# A nanobody at the surface of the phosphatase PhoE

The starting design is a 113-residue nanobody, modelled against the broad specificity phosphatase PhoE from the Terrabacteria group. Nothing here is measured in a lab: the structures are predicted, and each effect is judged by computation.

Target sequence: MTKFYFIRHGETDFTLADTKIYKNWGFNMLPLSNKGVEQIKATAKDKRLKSAKIIVTSPYGRAMHSAAIISKELGIDLVVETNLHEWVANIDYNYIPDDEAKENLKEFFKNDGEKSNDPKYNYETANSMKDRVYLVLEKYKNYGEVIIVCHGLLMERFLDVCEVSNGEIVEYILE

Starting nanobody: QVQLVESGGGLVQPGRSLRLSCAASGYLSRYRRAAWYRQAPGKQRELVASITSDGRTKYADSVKGRFTISRDNGKNTVYLQMNSLKPEDTAVYYCNVARTRYWGQGTQVTVSS

Predicted starting complex, target first:
């Protein structure tokens, strides 16, 4: 029995999102905003986290930035797990423009996260997200208490919660 | 963190109705899915009905057409209207929100002559 503390990364700094580096290639490397840093500093002081043994984080810049802040506060190691990345608008992992990604997200919600009947849409399903989160949790199930730093939609669909705020902690027990 | 209190169970005759209530200590709108489960003696806990925050429902085959799940986010309450009750509906009924495995003590429903 291991308790997992799921934490959504802090607010992302989108002020540079349209610049050359971050527009396509580096979009998921964007750091936290100043507000995002303060959100996570506050989260890191939450007493529930004091007994955590390890931090497991998404590879995205906003998540790793959040995990680093928590690691500094708690004095525990972090590891990166690619399977904690956010929902993807297409399962080929190709970059697509924001307008197309938004359309795919609408279709995802229309179908309650299930595969669309329209073959035009190739977004990641809710079950795909759940499966890859479980793969990560199984690797760390013997640690007792583990922090997971990840993303809003991933947490919503894995934990069956709504409106996860930046820096919010949601507890999960894997038996 | 969320506390759940089930109520409304009791002893009823076959064919009668009961309405179960589940009061949540936090904001119910926070939870994408709310559900009722039941556990009869010697059996595993089974899903009876679920409802999402946008009103999508699912029912176990054994209760379709007889049971109705609803949620009132303003009152932080999930309901299960159970009509045309049968002896095989006898169980402890539990509500649950999210996958955080928080279970209340449940409410006993007994359907017997």
């Amino acid at each position: 029995m291991t308790k997992f503390y799921f934490i959504r990364h802090g607010e992302t700094d989108f002020t540079l999102a349209d610049t050359k580096i971050y527009k396509n290639w580096g979009f998921n490397m964007l750091p936290l905003s100043n507000k995002g840093v303060e959100q996570i500093k506050a989260t890191a002081k939450d007493k529930r986290l004091k007994s955590a043994k390890i931090i497991v984080t998404s590879p995205y810049g906003r998540a790793m930035h959040s995990a680093a802040i928590i690691s500094k506060e708690l004095g525990i190691d972090l590891v990166v797990e690619t399977n904690l990345h956010e929902w993807v608008a297409n399962i080929d992992y190709n970059y697509i423009p924001d307008d197309e990604a938004k359309e795919n997200l609408k279709e995802f919600f229309k179908n309650d996260g299930e595969k669309s009947n329209d073959p035009k849409y190739n977004y990641e399903t809710a079950n795909s997200m759940k499966d890859r989160v479980y793969l990560v949790l199984e690797k760390y199930k013997n640690y007792g208490e583990v922090i997971i730093v990840c993303h809003g939609l991933l947490m919503e669909r894995f934990l069956d919660v709504c409106e996860v705020s930046n820096g919010e902690i949601v507890e999960y027990i894997l038996e | 963190q969320v506390q759940l209190v089930e109520s409304g169970g009791g002893l009823v005759q076959p064919g009668r109705s009961l309405r179960l209530s589940c009061a949540a200590s936090g904001y119910l709108s926070r939870y994408r899915r709310a559900a009722w489960y039941r556990q009869a003696p010697g059996k595993q806990r089974e899903l009876v009905a679920s409802i999402t925050s946008d009103g999508r429902t699912k029912y176990a085959d054994s209760v379709k057409g007889r049971f109705t799940i609803s949620r009132d986010n303003g009152k932080n309450t999930v309901y299960l209207q159970m009509n045309s009750l049968k002896p095989e509906d006898t169980a402890v009924y539990y509500c649950n929100v999210a996958r955080t495995r928080y279970w209340g003590q449940g409410t006993q429903v007994t359907v017997s002559s």

Residues are numbered sequentially along each chain, without an antibody numbering scheme.

CDR1 lies along a target loop that includes D160, V161 and C162. The binder's R30 hydrogen bonds to C162 and forms a salt bridge with E168, its Y31 rests on V161, and its R32 pairs with D112 and D160. From CDR2, R56 reaches the backbone of target K110, while R99 in CDR3 lies against target L159 and D160.

Each mutant is compared with the parent sequence, meaning the best design so far.

## CDR1, CDR3 and the target's D160 loop

R to Y at position 32 is predicted to destabilize the complex severely. In the parent, R32 forms salt bridges with target D112 and D160, lies against R157, D160 and C162, and shares a main-chain hydrogen bond with D160. The mutant has no reliable pose, so its contacts cannot be read. A neutral aromatic ring presumably cannot replace a positive charge shared by two carboxylates.

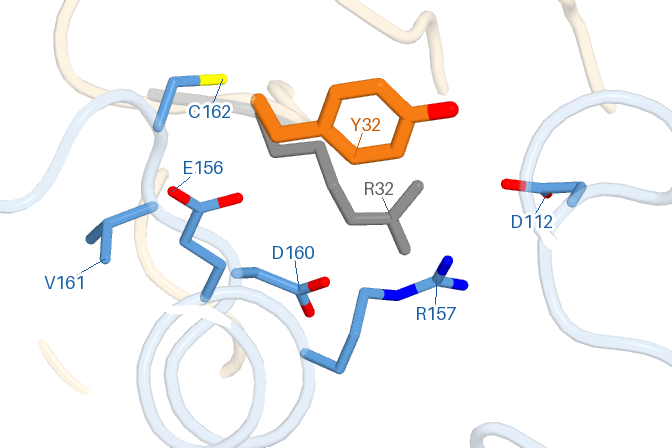
R to Y at position 32, overlaid on the parent's pose near D112, R157 and D160, with the old side chain gray, the new one orange and target residues blue. Dashes in these pictures mark polar contacts in a single prediction; a bond that most other predictions lack is treated as absent in the text.

Together, R to K at position 30 and A to G at position 98 are predicted to boost binding. K30 keeps the bonds to target C162 and the salt bridge with E168, and adds a hydrogen bond to the E163 backbone. In CDR3, A98 grazes target L159, D160 and V161, whereas G98 brushes only D160. Nearby, the binder's R33 gains a hydrogen bond to D160 and its R101 gains one to L159, while its R99 shifts from F158 and L159 toward K130. The loops seem to settle differently, though neither mutation can be credited alone. Both enter the parent sequence.

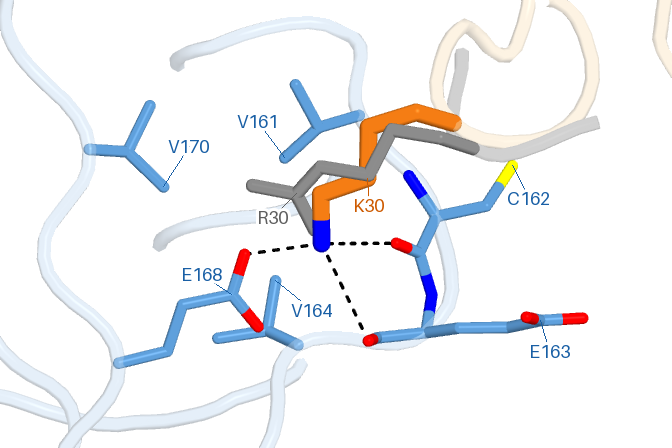
R to K at position 30, with target C162, E163 and E168.

Combining G to N at position 98 with R to G at position 101 is predicted to diminish binding sharply. R101 hydrogen bonds to the backbones of target L159 and E171 and lies against Y172, but G101 only skims I173. N98 makes little contact, and the binder's R33 loses its bond to D160. Removing the arginine's reach is a plausible cause, although a larger residue at 98 may also disturb the loop.

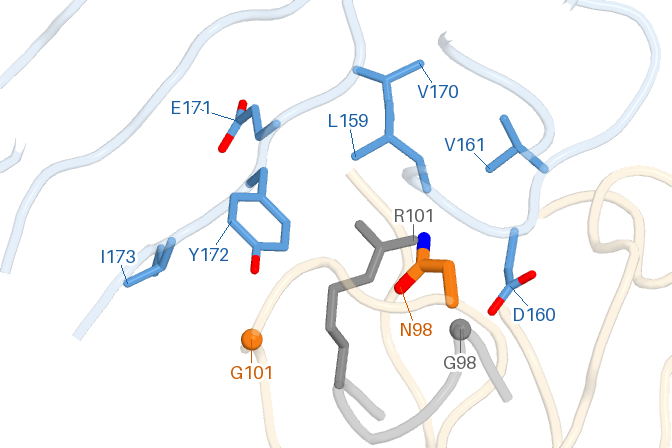
G to N at position 98 and R to G at position 101, near target L159, E171 and Y172.

## Around the target's D112

With R to Y at position 33, the complex is predicted to be less stable. Tyrosine keeps the backbone hydrogen bond to target D160 but gives up the salt bridge that R33 makes with D112 in this parent. Main-chain bonds can survive a substitution, so the cost probably comes from the missing charge.

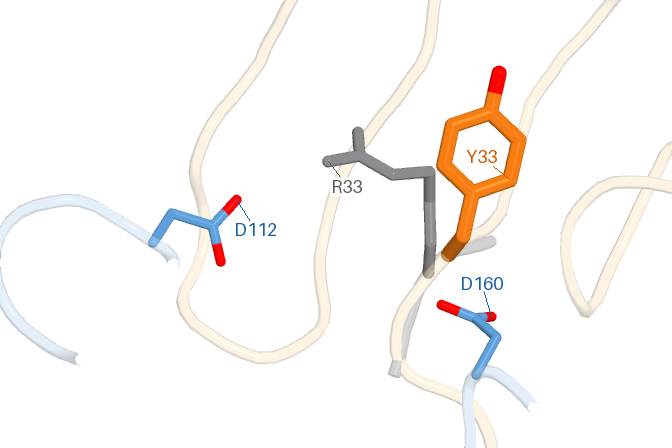
R to Y at position 33, with target D112 and D160.

T to I at position 52, in CDR2, is predicted to stabilize the complex. Threonine has no consistent contact with the target, and isoleucine just reaches D112. The larger, nonpolar side chain may fill a little space or support neighbouring binder residues, but so light a touch does not fully explain the gain. I52 is carried forward.

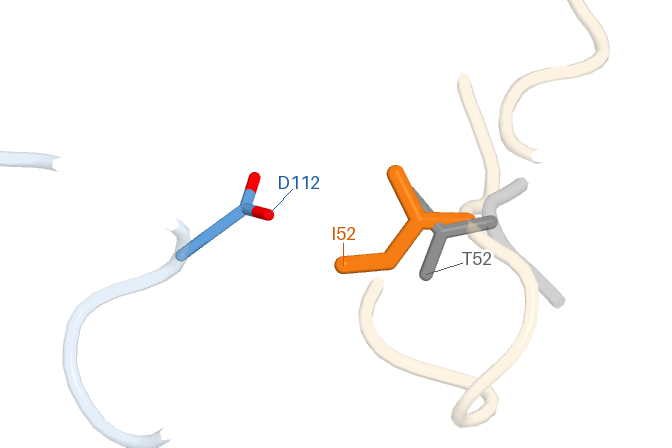
T to I at position 52, beside target D112.

## CDR3 beside the target's L159 and Y172

A large drop in binding is predicted for G to T at position 98 paired with R to G at position 101. T98 only brushes target L159. G101 has none of the arginine's contacts, losing both the hydrogen bond to the L159 backbone and the packing against L159 and Y172. The binder's R33 and R99 also lose backbone bonds to D160. Both mutants with G101 fare badly, which points toward the lost arginine, but both also replace G98.

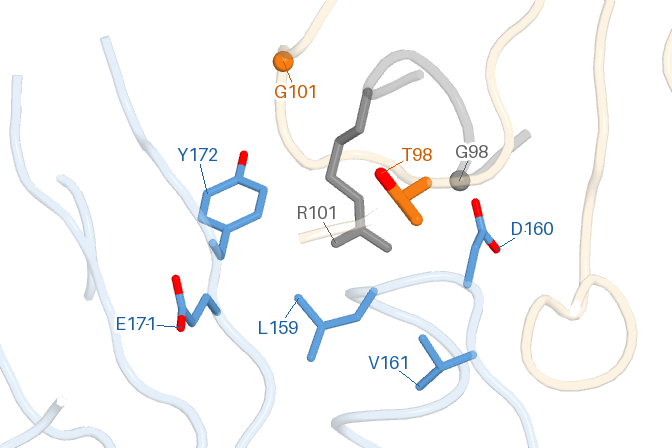
G to T at position 98 and R to G at position 101, near target L159, D160 and Y172.

## Between the target's D112 and D160

R to K at position 32 is predicted to diminish binding. Lysine retains the salt bridge with target D112 and the main-chain bond to D160, but loses the D160 salt bridge and the packing against R157 and C162. Charge alone appears insufficient. Arginine's broad, flat guanidinium group can engage two carboxylates more readily than lysine's compact amino group.

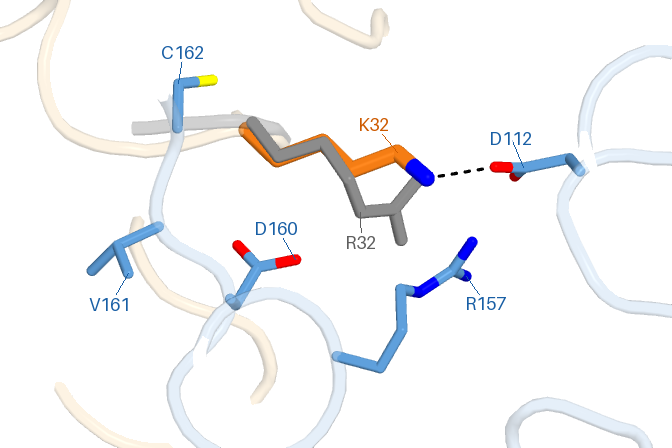
R to K at position 32, among target D112, R157, D160 and C162.

The mutant carrying R to S at position 32 and R to N at position 99 is predicted to destabilize the complex greatly. In the parent, both arginines lie against target D160 and hydrogen bond to it through their backbones, and R32 supplies two salt bridges. The mutant cannot be placed with confidence, and this pair alone does not show which mutation is responsible.

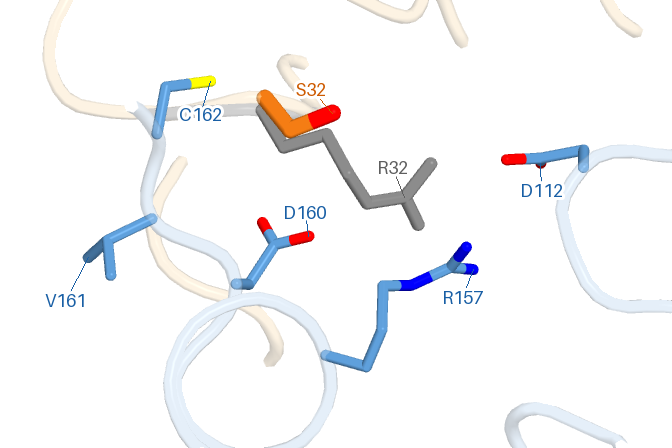
R to S at position 32, overlaid on the parent's pose near target D112, R157 and D160.

On its own, R to S at position 32 is also predicted to diminish binding drastically. Again no dependable pose emerges, so this mutation suffices for a large loss even with R99 present. Serine is short and uncharged, and presumably leaves target D112 and D160 without their shared partner.

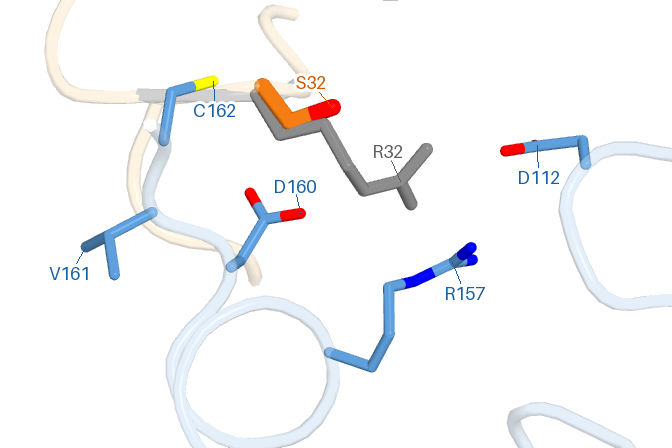
R to S at position 32 as a single mutation, overlaid on the parent's pose near target D112, D160 and C162.

## CDR2 and the helix at the target's F109 and K110

R to S at position 56 is predicted to destabilize the complex substantially. R56 hydrogen bonds to the backbones of target F109 and K110, while serine makes no lasting contact. Backbone carbonyls near the end of a helix suit a positively charged donor, and serine is probably too short to reach them.

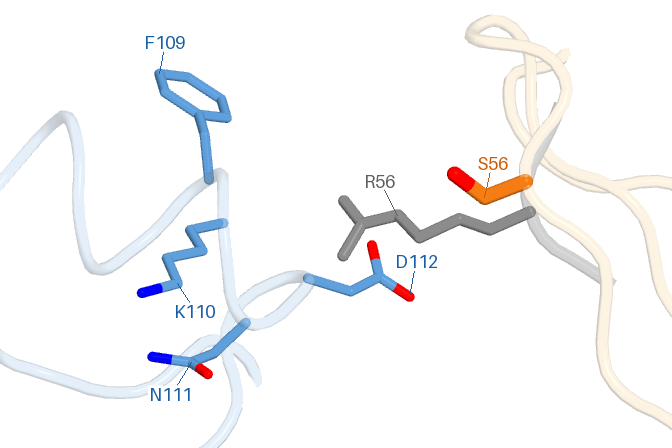
R to S at position 56, with target F109, K110 and D112.

For R to N at position 56, predicted binding likewise falls steeply. Asparagine can donate hydrogen bonds, yet it too loses touch with target F109 and K110. The site seems to need arginine's length, its charge or both.

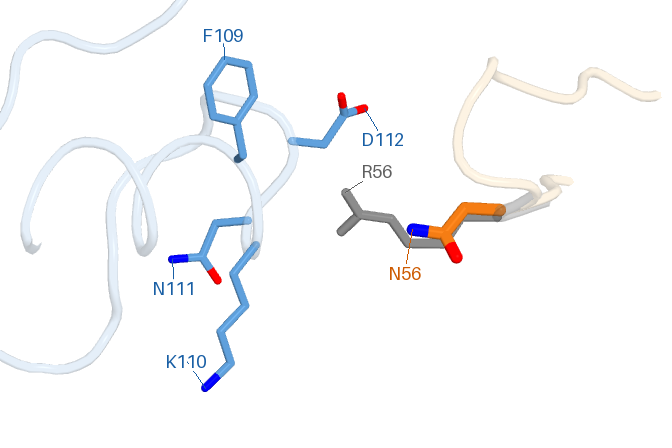
R to N at position 56, beside target F109, K110 and N111.

R to E at position 56 is predicted to make the complex far less stable. This mutant has no trustworthy pose. Glutamate's carboxylate cannot donate the parent's hydrogen bonds to target F109 and K110, and its negative charge may be repelled by nearby D112.

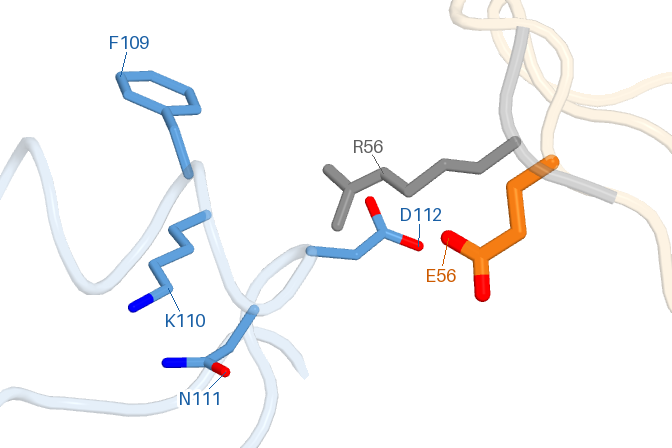
R to E at position 56, overlaid near target F109, K110 and D112.

## The target surface from K130 to Y172

Making K to R at position 30 along with R to K at position 32 is predicted to diminish binding strongly. K32 again lacks the salt bridge with target D160 and the packing against C162. R30 reproduces the lysine's contacts with C162, E163 and E168, so the E163 bond is not specific to lysine. The pair fares worse than K32 alone, suggesting that lysine is preferable at 30 in this background, for reasons the contacts leave unclear.

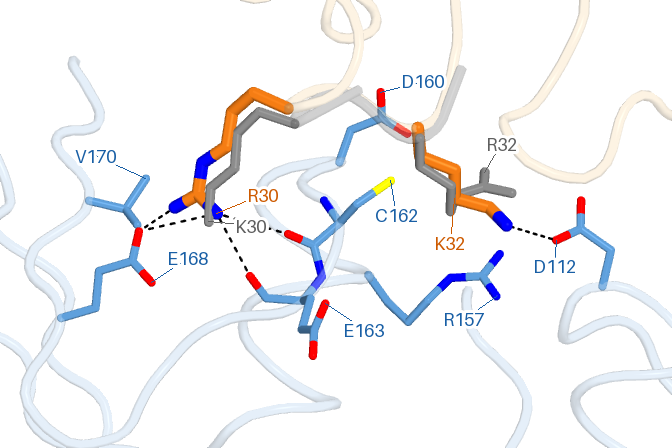
K to R at position 30 and R to K at position 32, with target D112, D160, C162 and E168.

R to G at position 99 is predicted to boost binding. R99 lies against target D160 and makes a backbone hydrogen bond to it, but also holds a positive charge close to target K130. Glycine gives up the bond and only grazes D160. Relief of charge repulsion, perhaps with added loop flexibility, may outweigh the lost contacts. G99 joins the parent sequence.

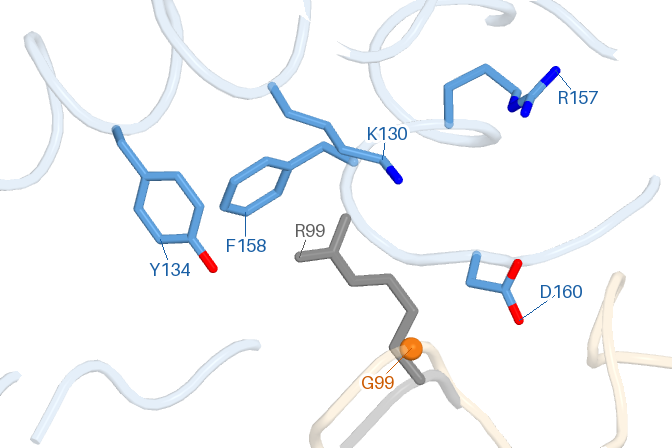
R to G at position 99, near target K130, Y134 and D160.

Binding is predicted to weaken with K to Y at position 58 plus R to V at position 101. The salt bridge from K58 in CDR2 to target E114 disappears, as do R101's hydrogen bond to the L159 backbone and its packing against L159 and Y172. Neither replacement finds a stable contact. Either loss could matter, and the mutant does not separate them.

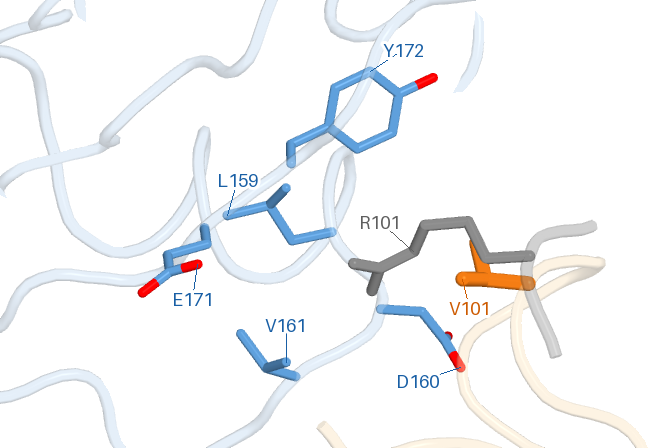
R to V at position 101, near target L159, E171 and Y172.

## The assembled interface

The best design combines K30, I52, G98 and G99. It is predicted to bind far better than the start, and its modelled interface is moderately confident.

Final nanobody: QVQLVESGGGLVQPGRSLRLSCAASGYLSKYRRAAWYRQAPGKQRELVASIISDGRTKYADSVKGRFTISRDNGKNTVYLQMNSLKPEDTAVYYCNVGGTRYWGQGTQVTVSS

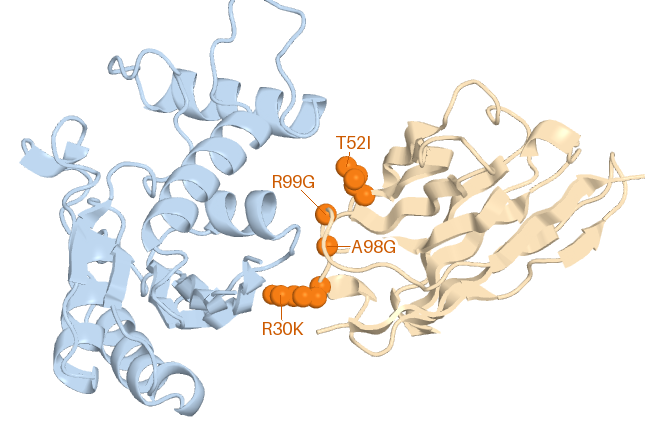
The whole final complex, with the target pale blue, the binder pale orange and side chains that differ from the start as orange spheres.

## What this target wants from a binder

The predictions favor long, positively charged side chains facing the target's carboxylates and exposed backbone. The clearest cases are binder R32, bridging D112 and D160, and binder R56, bonding to F109 and K110. Every replacement tried at these positions lowers predicted binding, even lysine at 32. Arginine is also preferred to tyrosine at binder position 33, although the final model retains only its backbone bond to D160.

Around this core, binder K30 pairs with E168, Y31 rests on V161, and a nonpolar I52 sits against D112. The predictions also support keeping binder K58 for E114 and R101 for L159 and Y172, though neither is mutated alone.

In CDR3 they favor glycine at 99 and, less certainly, at 98. They argue against short, aromatic or acidic substitutes for the anchoring arginines, and against a positive side chain at 99, where it approaches the target's K130.